Side-chain choices in a minibinder for a Brevundimonas PAS fold-4 protein

How can a small protein cover a long, greasy surface while also suiting the charged groups around it? This site on a PAS fold-4 domain-containing protein from Brevundimonas poses that problem, with methionines, leucines and aromatic rings lying beside aspartates, lysines and arginines. The binder has 68 residues and two main helices.

Target sequence: MPDAAAPHTAFLRPMLELMAEHLGGAVILHSAPTGEILMAAGGVPGLAFDNAVGATAEDYVGRFEVYAQDGSVAKLEALPVVRAMATGQAVVDEVWLLGAGADPVPVFVDSYPLKDDNGAVIGVIATATDPKRWAMRAERLKQSISLRDRFVRD

Starting binder sequence: LEPFELMSKESFLEAAEAIADQYIERFKRALEEYDRHHHHDERLNEEAIEDFTEYFGRLLDRLRRLFE

A model of the two together, with the target as the first chain:
């Protein structure tokens, strides 16, 4: 049944993997209405982003020690994935603190609702990336361009 | 799994485009933040943004090929 009935969805894993590679982070596909993780690619350094396929939003808010940016314990209804499903609008540019232990990892979390032809939300694509990596990426790219310009002038 | 069999591939591409646009804007803000602590170079920033935009253009091209 999964083997024969899913040629239309066979692109999903390669798609998530390509996106995660380009973003330098994790890309996760969630099912509505529970936020169940169906598929994930990539990861976030400093946090063991294990295969949590099958976990619902209620499950992972309790297990993954999710905190708002101000350090408060996350409530289920405040999670970006849950809010994206509830409103049908993307929830972007939020920093959340993830992980067990003494040093939770700050992560940019962006959640994009996926809608069927009738406008009903059937899932969410979420991305998680390390905020410090963006500053490093900006620096490395500027340095690479600067070296290229020196070569061309020479 | 099965609920996504009825979604068009175009809807996934639209989501990928929205993600790319958001990350380009995030990169612009990262450049501004970097410049608050380092020497600002507007021409270098413009070239960096252009290169980063092309980087995501290549992502979108590869995704379109998956759908062929």
């Amino acid at each position: 049944m999964p083997d024969a009935a899913a040629p239309h969805t066979a692109f999903l894993r390669p798609m998530l993997e390509l996106m995660a590679e380009h973003l330098g982070g994790a890309v996760i596909l969630h099912s509505a209405p529970t936020g169940e993780i169906l598929m994930a690619a990539g990861g976030v350094p400093g946090l063991a982003f294990d295969n949590a396929v099958g976990a619902t939003a209620e499950d992972y808010v309790g297990r993954f020690e999710v905190y708002a940016q101000d350090g408060s314990v996350a409530k289920l209804e405040a999670l970006p994935v849950v809010r994206a499903m509830a409103t049908g609008q993307a929830v972007v540019d939020e920093v959340w603190l993830l992980g067990a232990g003494a040093d939770p990892v700050p992560v940019f979390v962006d959640s994009y609702p996926l809608k069927d032809d009738n406008g009903a939300v059937i899932g969410v694509i979420a991305t998680a990336t390390d905020p410090k990596r963006w500053a490093m990426r900006a620096e490395r790219l500027k340095q690479s361009i600067s070296l290229r310009d020196r070569f061309v002038r020479d | 799994l099965e609920p996504f069999e009825l979604m068009s591939k175009e809807s996934f591409l639209e989501a990928a485009e929205a993600i790319a646009d958001q990350y380009i804007e995030r990169f612009k803000r990262a450049l501004e933040e970097y410049d608050r602590h380092h020497h600002h170079d507007e021409r270098l920033n413009e070239e960096a943004i252009e290169d980063f935009t092309e980087y995501f253009g290549r992502l979108l091209d590869r995704l379109r090929r998956l759908f062929e």

All structures and changes in binding described here are computed, not measured. Each mutant of the binder is made from, and compared with, the baseline, meaning the best design so far.

1. Is Lys9 to Ala a gain, a loss or neutral for binding? It is predicted to be neutral. In the binder's first helix, Lys9 rests against target Phe11, whereas alanine only grazes target His8. Binder Glu5 also loses its backbone hydrogen bond to that histidine. Both lost contacts seem dispensable, and the baseline stays.

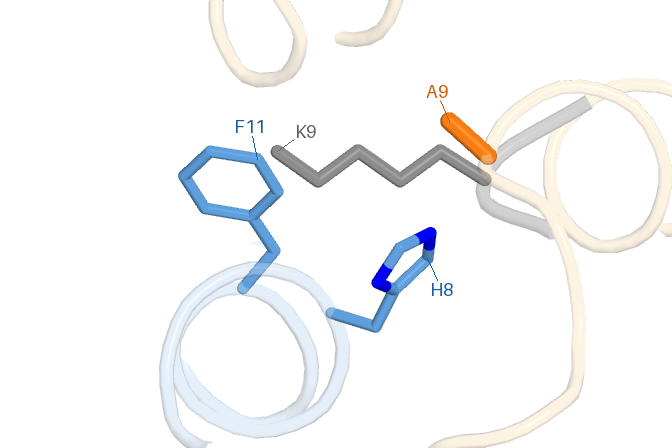
Lys9 to Ala, with the old side chain in gray, the new one in orange, and target His8 and Phe11 in blue. Dashes in these pictures mark polar contacts in a single prediction; some don't hold up in repeat predictions, and the text doesn't count them.

2. Does Phe4 to Ile make a better binder than the baseline? No, they are predicted to be on par, and Phe4 stays. This loop residue keeps contact with target Leu29 and Leu38 but no longer reaches Leu114, Ile122 or Gly123, suggesting that the ring's extra reach adds little.

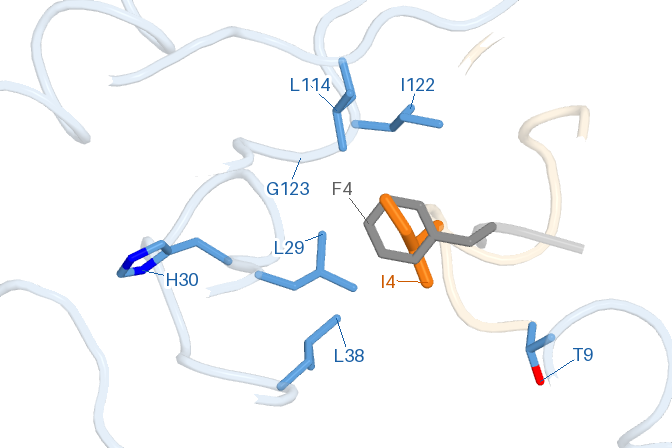
Phe4 to Ile, with target Leu29, Leu38, Leu114 and Ile122.

3. If Leu63 to Ile is introduced, does binding go down? No, predicted binding goes up, and this mutant becomes the baseline. In the second helix, the side chain keeps target Met15 and trades Leu18 for Met19. Isoleucine branches closer to the backbone, a shape that may fit these flexible methionines better.

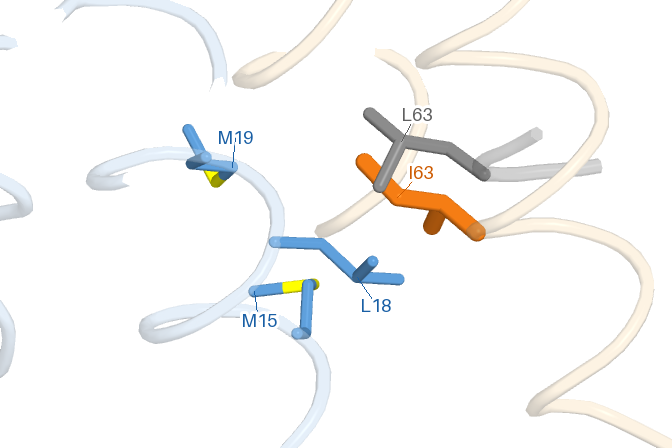
Leu63 to Ile, with target Met15, Leu18 and Met19.

4. Does pairing Tyr34 to Arg with Ile63 to Phe raise, lower or preserve binding? It lowers predicted binding sharply, so neither is kept. Arg34, in the first helix, forms a salt bridge with target Glu139 but sits near the like-charged Lys142, which tyrosine lay against. Phe63 adds target Leu18 to its methionine contacts. Repulsion or crowding could be responsible, but the effects cannot be separated.

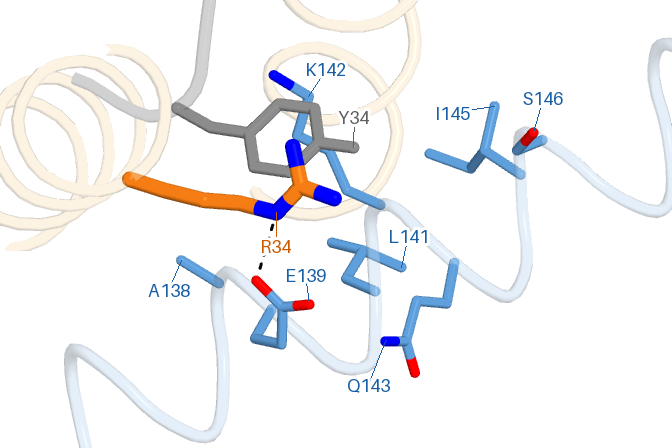
Tyr34 to Arg, with target Glu139 and Lys142.

5. Will Asp41 to Trp with Ile63 to Leu let the binder engage the target more strongly? No, far less strongly in the prediction, and the baseline stands. Loop residue Asp41 has no lasting target contact, and tryptophan merely brushes target Lys142. Leu63 shifts from target Met19 back to Leu18. Undoing the earlier gain probably hurts, and a large, mostly exposed ring may add to the cost.

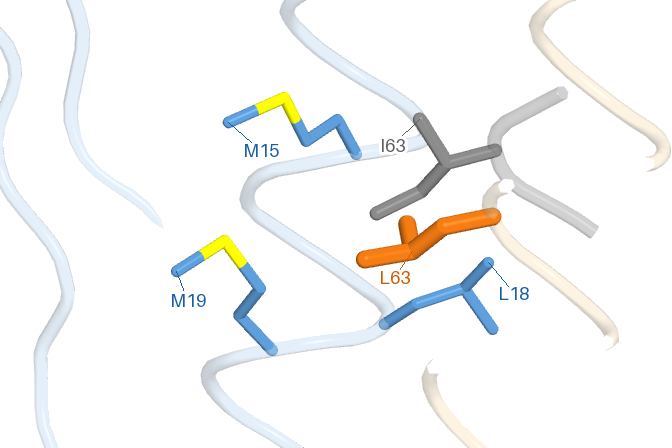
Ile63 to Leu, with target Met15, Leu18 and Met19.

6. Would Leu59 to Trp strengthen the binder's grip? No, it weakens the modelled grip and is dropped. From the second helix, leucine meets target Leu18, Met19 and His22, while tryptophan loses Leu18. Contacts appear elsewhere, but the bulky ring probably fits this spot less well.

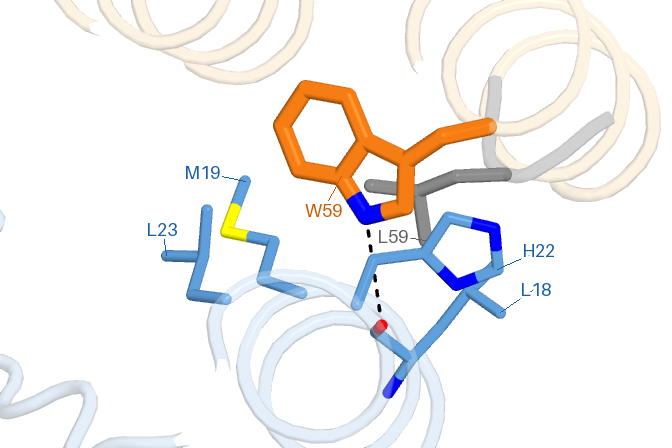
Leu59 to Trp, with target Leu18, Met19, His22 and Leu23.

7. Is Asp51 to Glu with Leu66 to Phe a gain, a loss or neutral? It is a predicted gain, and both second-helix mutations enter the baseline. Where Asp51 has no stable contact, the longer glutamate reaches target Ile145 and forms a salt bridge with Arg148. Phe66 keeps target Pro14 and Met15 and exchanges Leu18 for Phe11. Binder Ser8 also gains a backbone hydrogen bond with target Lys115. Neither mutation can be credited alone.

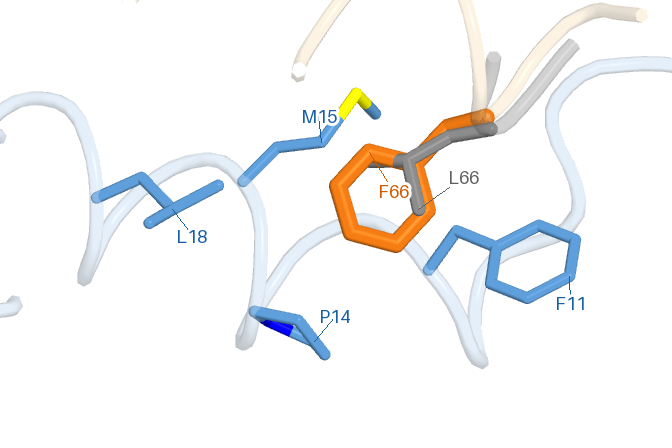
Leu66 to Phe, with the old binder laid onto the new pose beside target Phe11, Pro14, Met15 and Leu18.

8. Is the Phe4 to Val version a better binder? No, its predicted binding matches the baseline, which stays. Valine retains target Leu29 and Leu38 but gives up Leu12, Leu114, Ile122 and Gly123. As with isoleucine, a smaller hydrophobic group seems sufficient in this loop.

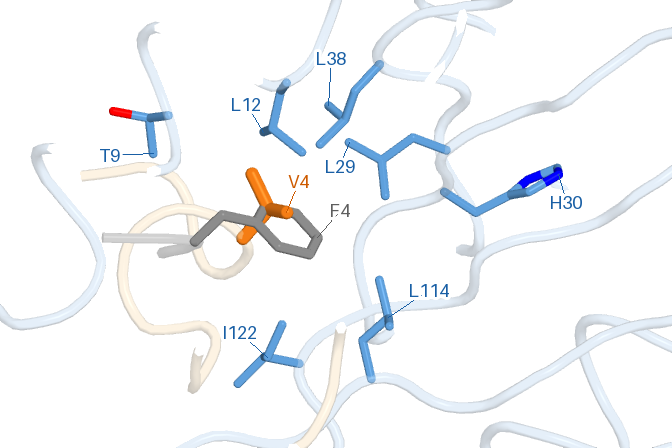
Phe4 to Val, with target Leu12, Leu29, Leu38, Leu114 and Ile122.

9. If Gln22 to Ser and Ala30 to Thr go in together, does binding go down? Yes, it is predicted to drop, and both first-helix mutations are discarded. Gln22 touches target Val92 and hydrogen-bonds to Asp93, whereas the shorter serine bonds to target Asp110. Thr30 keeps target Trp134 and adds Ala135. Both new residues favor helices less than those they replace, which may contribute.

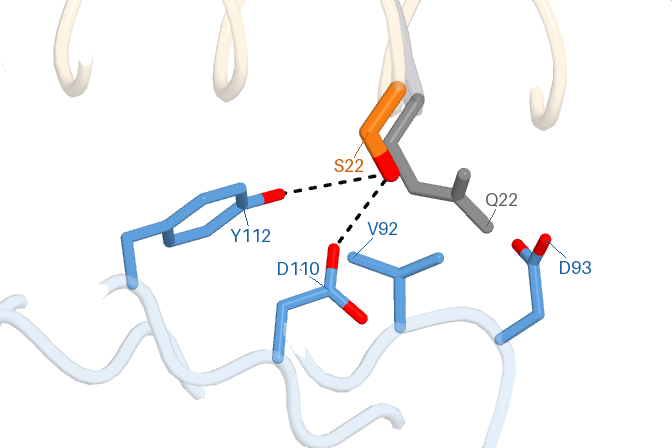
Gln22 to Ser, with target Val92, Asp93, Asp110 and Tyr112.

10. Does Tyr23 to Ala raise, lower or preserve binding? It raises predicted binding and joins the baseline. This first-helix tyrosine lies against target Leu23, Thr127, Thr129 and Trp134, hydrogen-bonding to the threonines. Alanine keeps only Trp134, while binder Phe12 gains target Met19. The contacts alone do not explain the improvement; perhaps removing the ring lets the helix settle more comfortably.

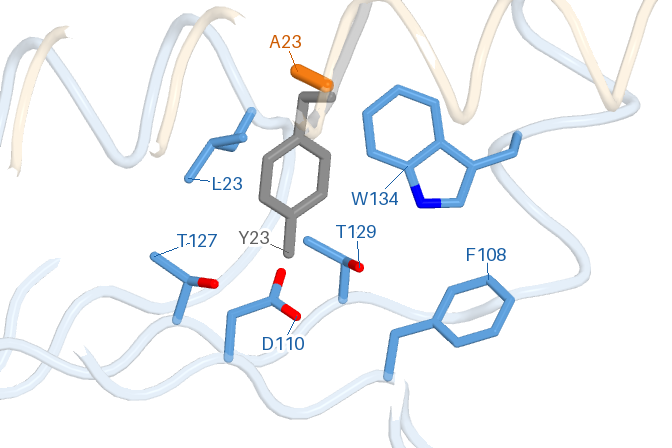
Tyr23 to Ala, with target Leu23, Thr127, Thr129 and Trp134.

11. Will Arg29 to Tyr let the binder engage more strongly? No, about as strongly by prediction, so Arg29 stays. Its salt bridge from the first helix to target Asp93 disappears, and tyrosine finds no regular partner. The bridge may matter little because binder Arg26 also pairs with that aspartate.

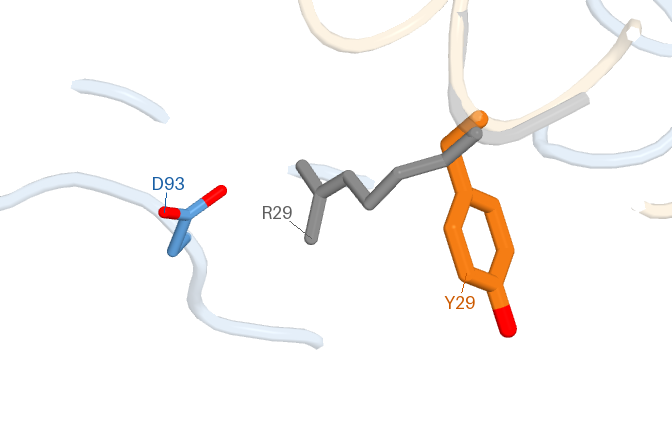
Arg29 to Tyr, with target Asp93.

12. Would Glu51 to Ile tighten the grip? No, computed binding stays roughly where it was, and Glu51 remains. Isoleucine loses the salt bridge to target Arg148 but keeps Ile145 and adds Leu141. Binder Glu47 takes over the pairing with that arginine, which, along with the hydrophobic contact, may compensate.

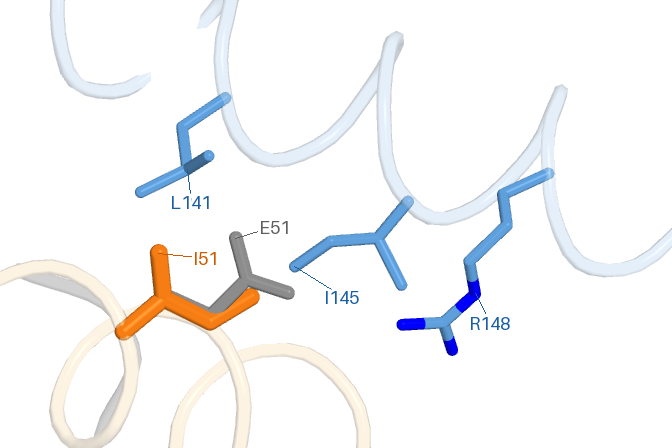
Glu51 to Ile, with target Leu141, Ile145 and Arg148.

13. Does Gln22 to Arg give a better binder? No, the two are predicted to be level, and the baseline is unchanged. Gln22 now only skims the target, while arginine leans on target Val92 and forms a salt bridge with Asp93. The cost of ordering a long side chain and displacing water may cancel the benefit.

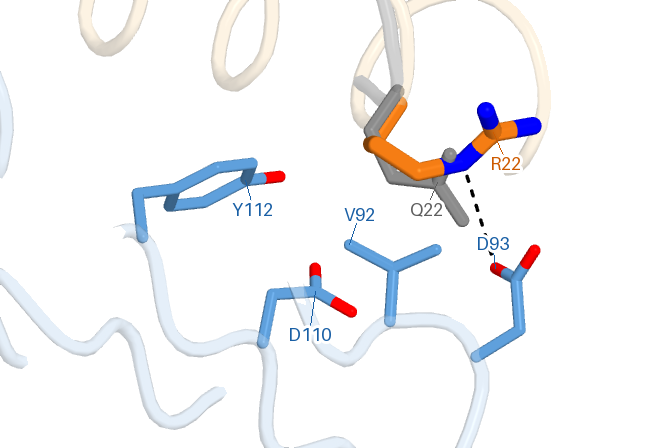
Gln22 to Arg, with target Val92, Asp93, Asp110 and Tyr112.

14. With Tyr55 to Lys, does binding fall? No, it is expected to hold steady, and Tyr55 is retained. Either side chain reaches target His22 from the second helix. Lysine brings positive charge near target Arg137, but its flexible tip may stay hydrated enough to soften the repulsion.

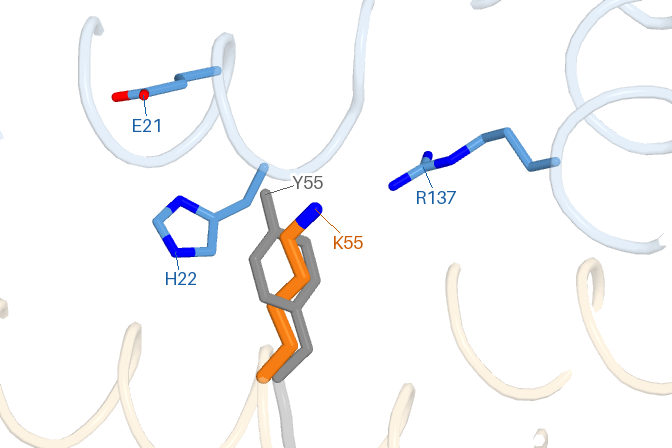
Tyr55 to Lys, with target Glu21, His22 and Arg137.

15. Does Arg62 to Pro count as a gain, a loss or neutral? It is a predicted loss and is not carried forward. Arg62 rests on target Leu18, which proline scarcely reaches, and binder Ile63 and Phe66 lose some of their existing contacts. Proline lacks a backbone amide hydrogen and probably distorts the second helix.

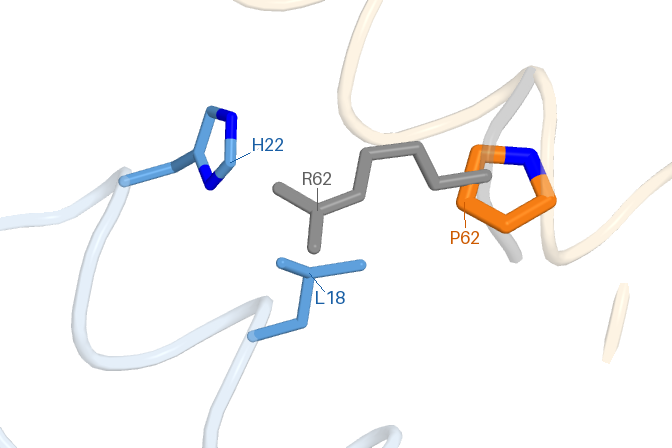
Arg62 to Pro, with target Leu18 and His22.

16. Is binding raised, lowered or preserved by Phe52 to Leu? It is preserved in the prediction, and Phe52 stays. This second-helix ring lies against target Trp134 and Arg137, while leucine makes only glancing contact with target Arg137 and Leu141. Binder Phe27 picks up the tryptophan, possibly offsetting the loss.

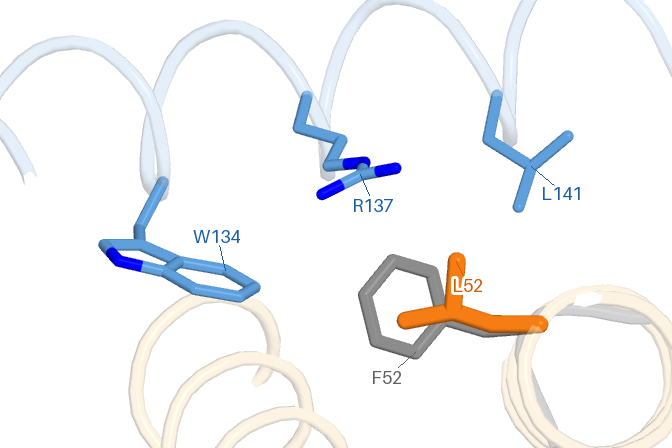
Phe52 to Leu, with target Trp134, Arg137 and Leu141.

The best design overall carries Tyr23 to Ala, Asp51 to Glu, Leu63 to Ile and Leu66 to Phe. It is predicted to bind far better than the start, with a confidently modelled interface.

Final binder sequence: LEPFELMSKESFLEAAEAIADQAIERFKRALEEYDRHHHHDERLNEEAIEEFTEYFGRLLDRIRRFFE

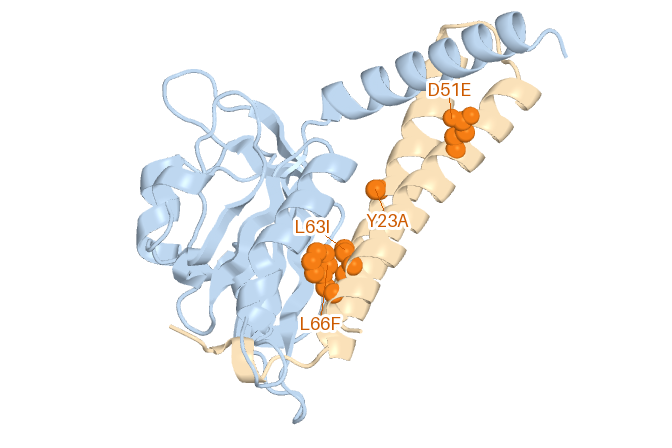
The final complex, with the target in pale blue, the binder in pale orange and the side chains that differ from the start as orange spheres.

What does this target want from a binder? The predictions favor well-fitted hydrophobic side chains along the target helix from Phe11 to Leu23: leucine at binder position 59, isoleucine at 63 and phenylalanine at 66, the last tested only alongside Glu51. Near target Trp134, they prefer alanine to tyrosine at binder position 23. Binder Phe12, Ile19 and Phe27 extend the hydrophobic face, Arg26 pairs with target Asp93 and Asp110, and binder Asp35 pairs with target Lys142, though no mutant tests these positions.

Binder positions 4, 9, 29, 51, 52 and 55 tolerate the replacements tried, and 22 accepts arginine, so an extra contact or salt bridge need not improve predicted binding. The predictions disfavor tryptophan at 59 and proline at 62, as well as the combinations Ser22 with Thr30, Arg34 with Phe63, and Trp41 with Leu63.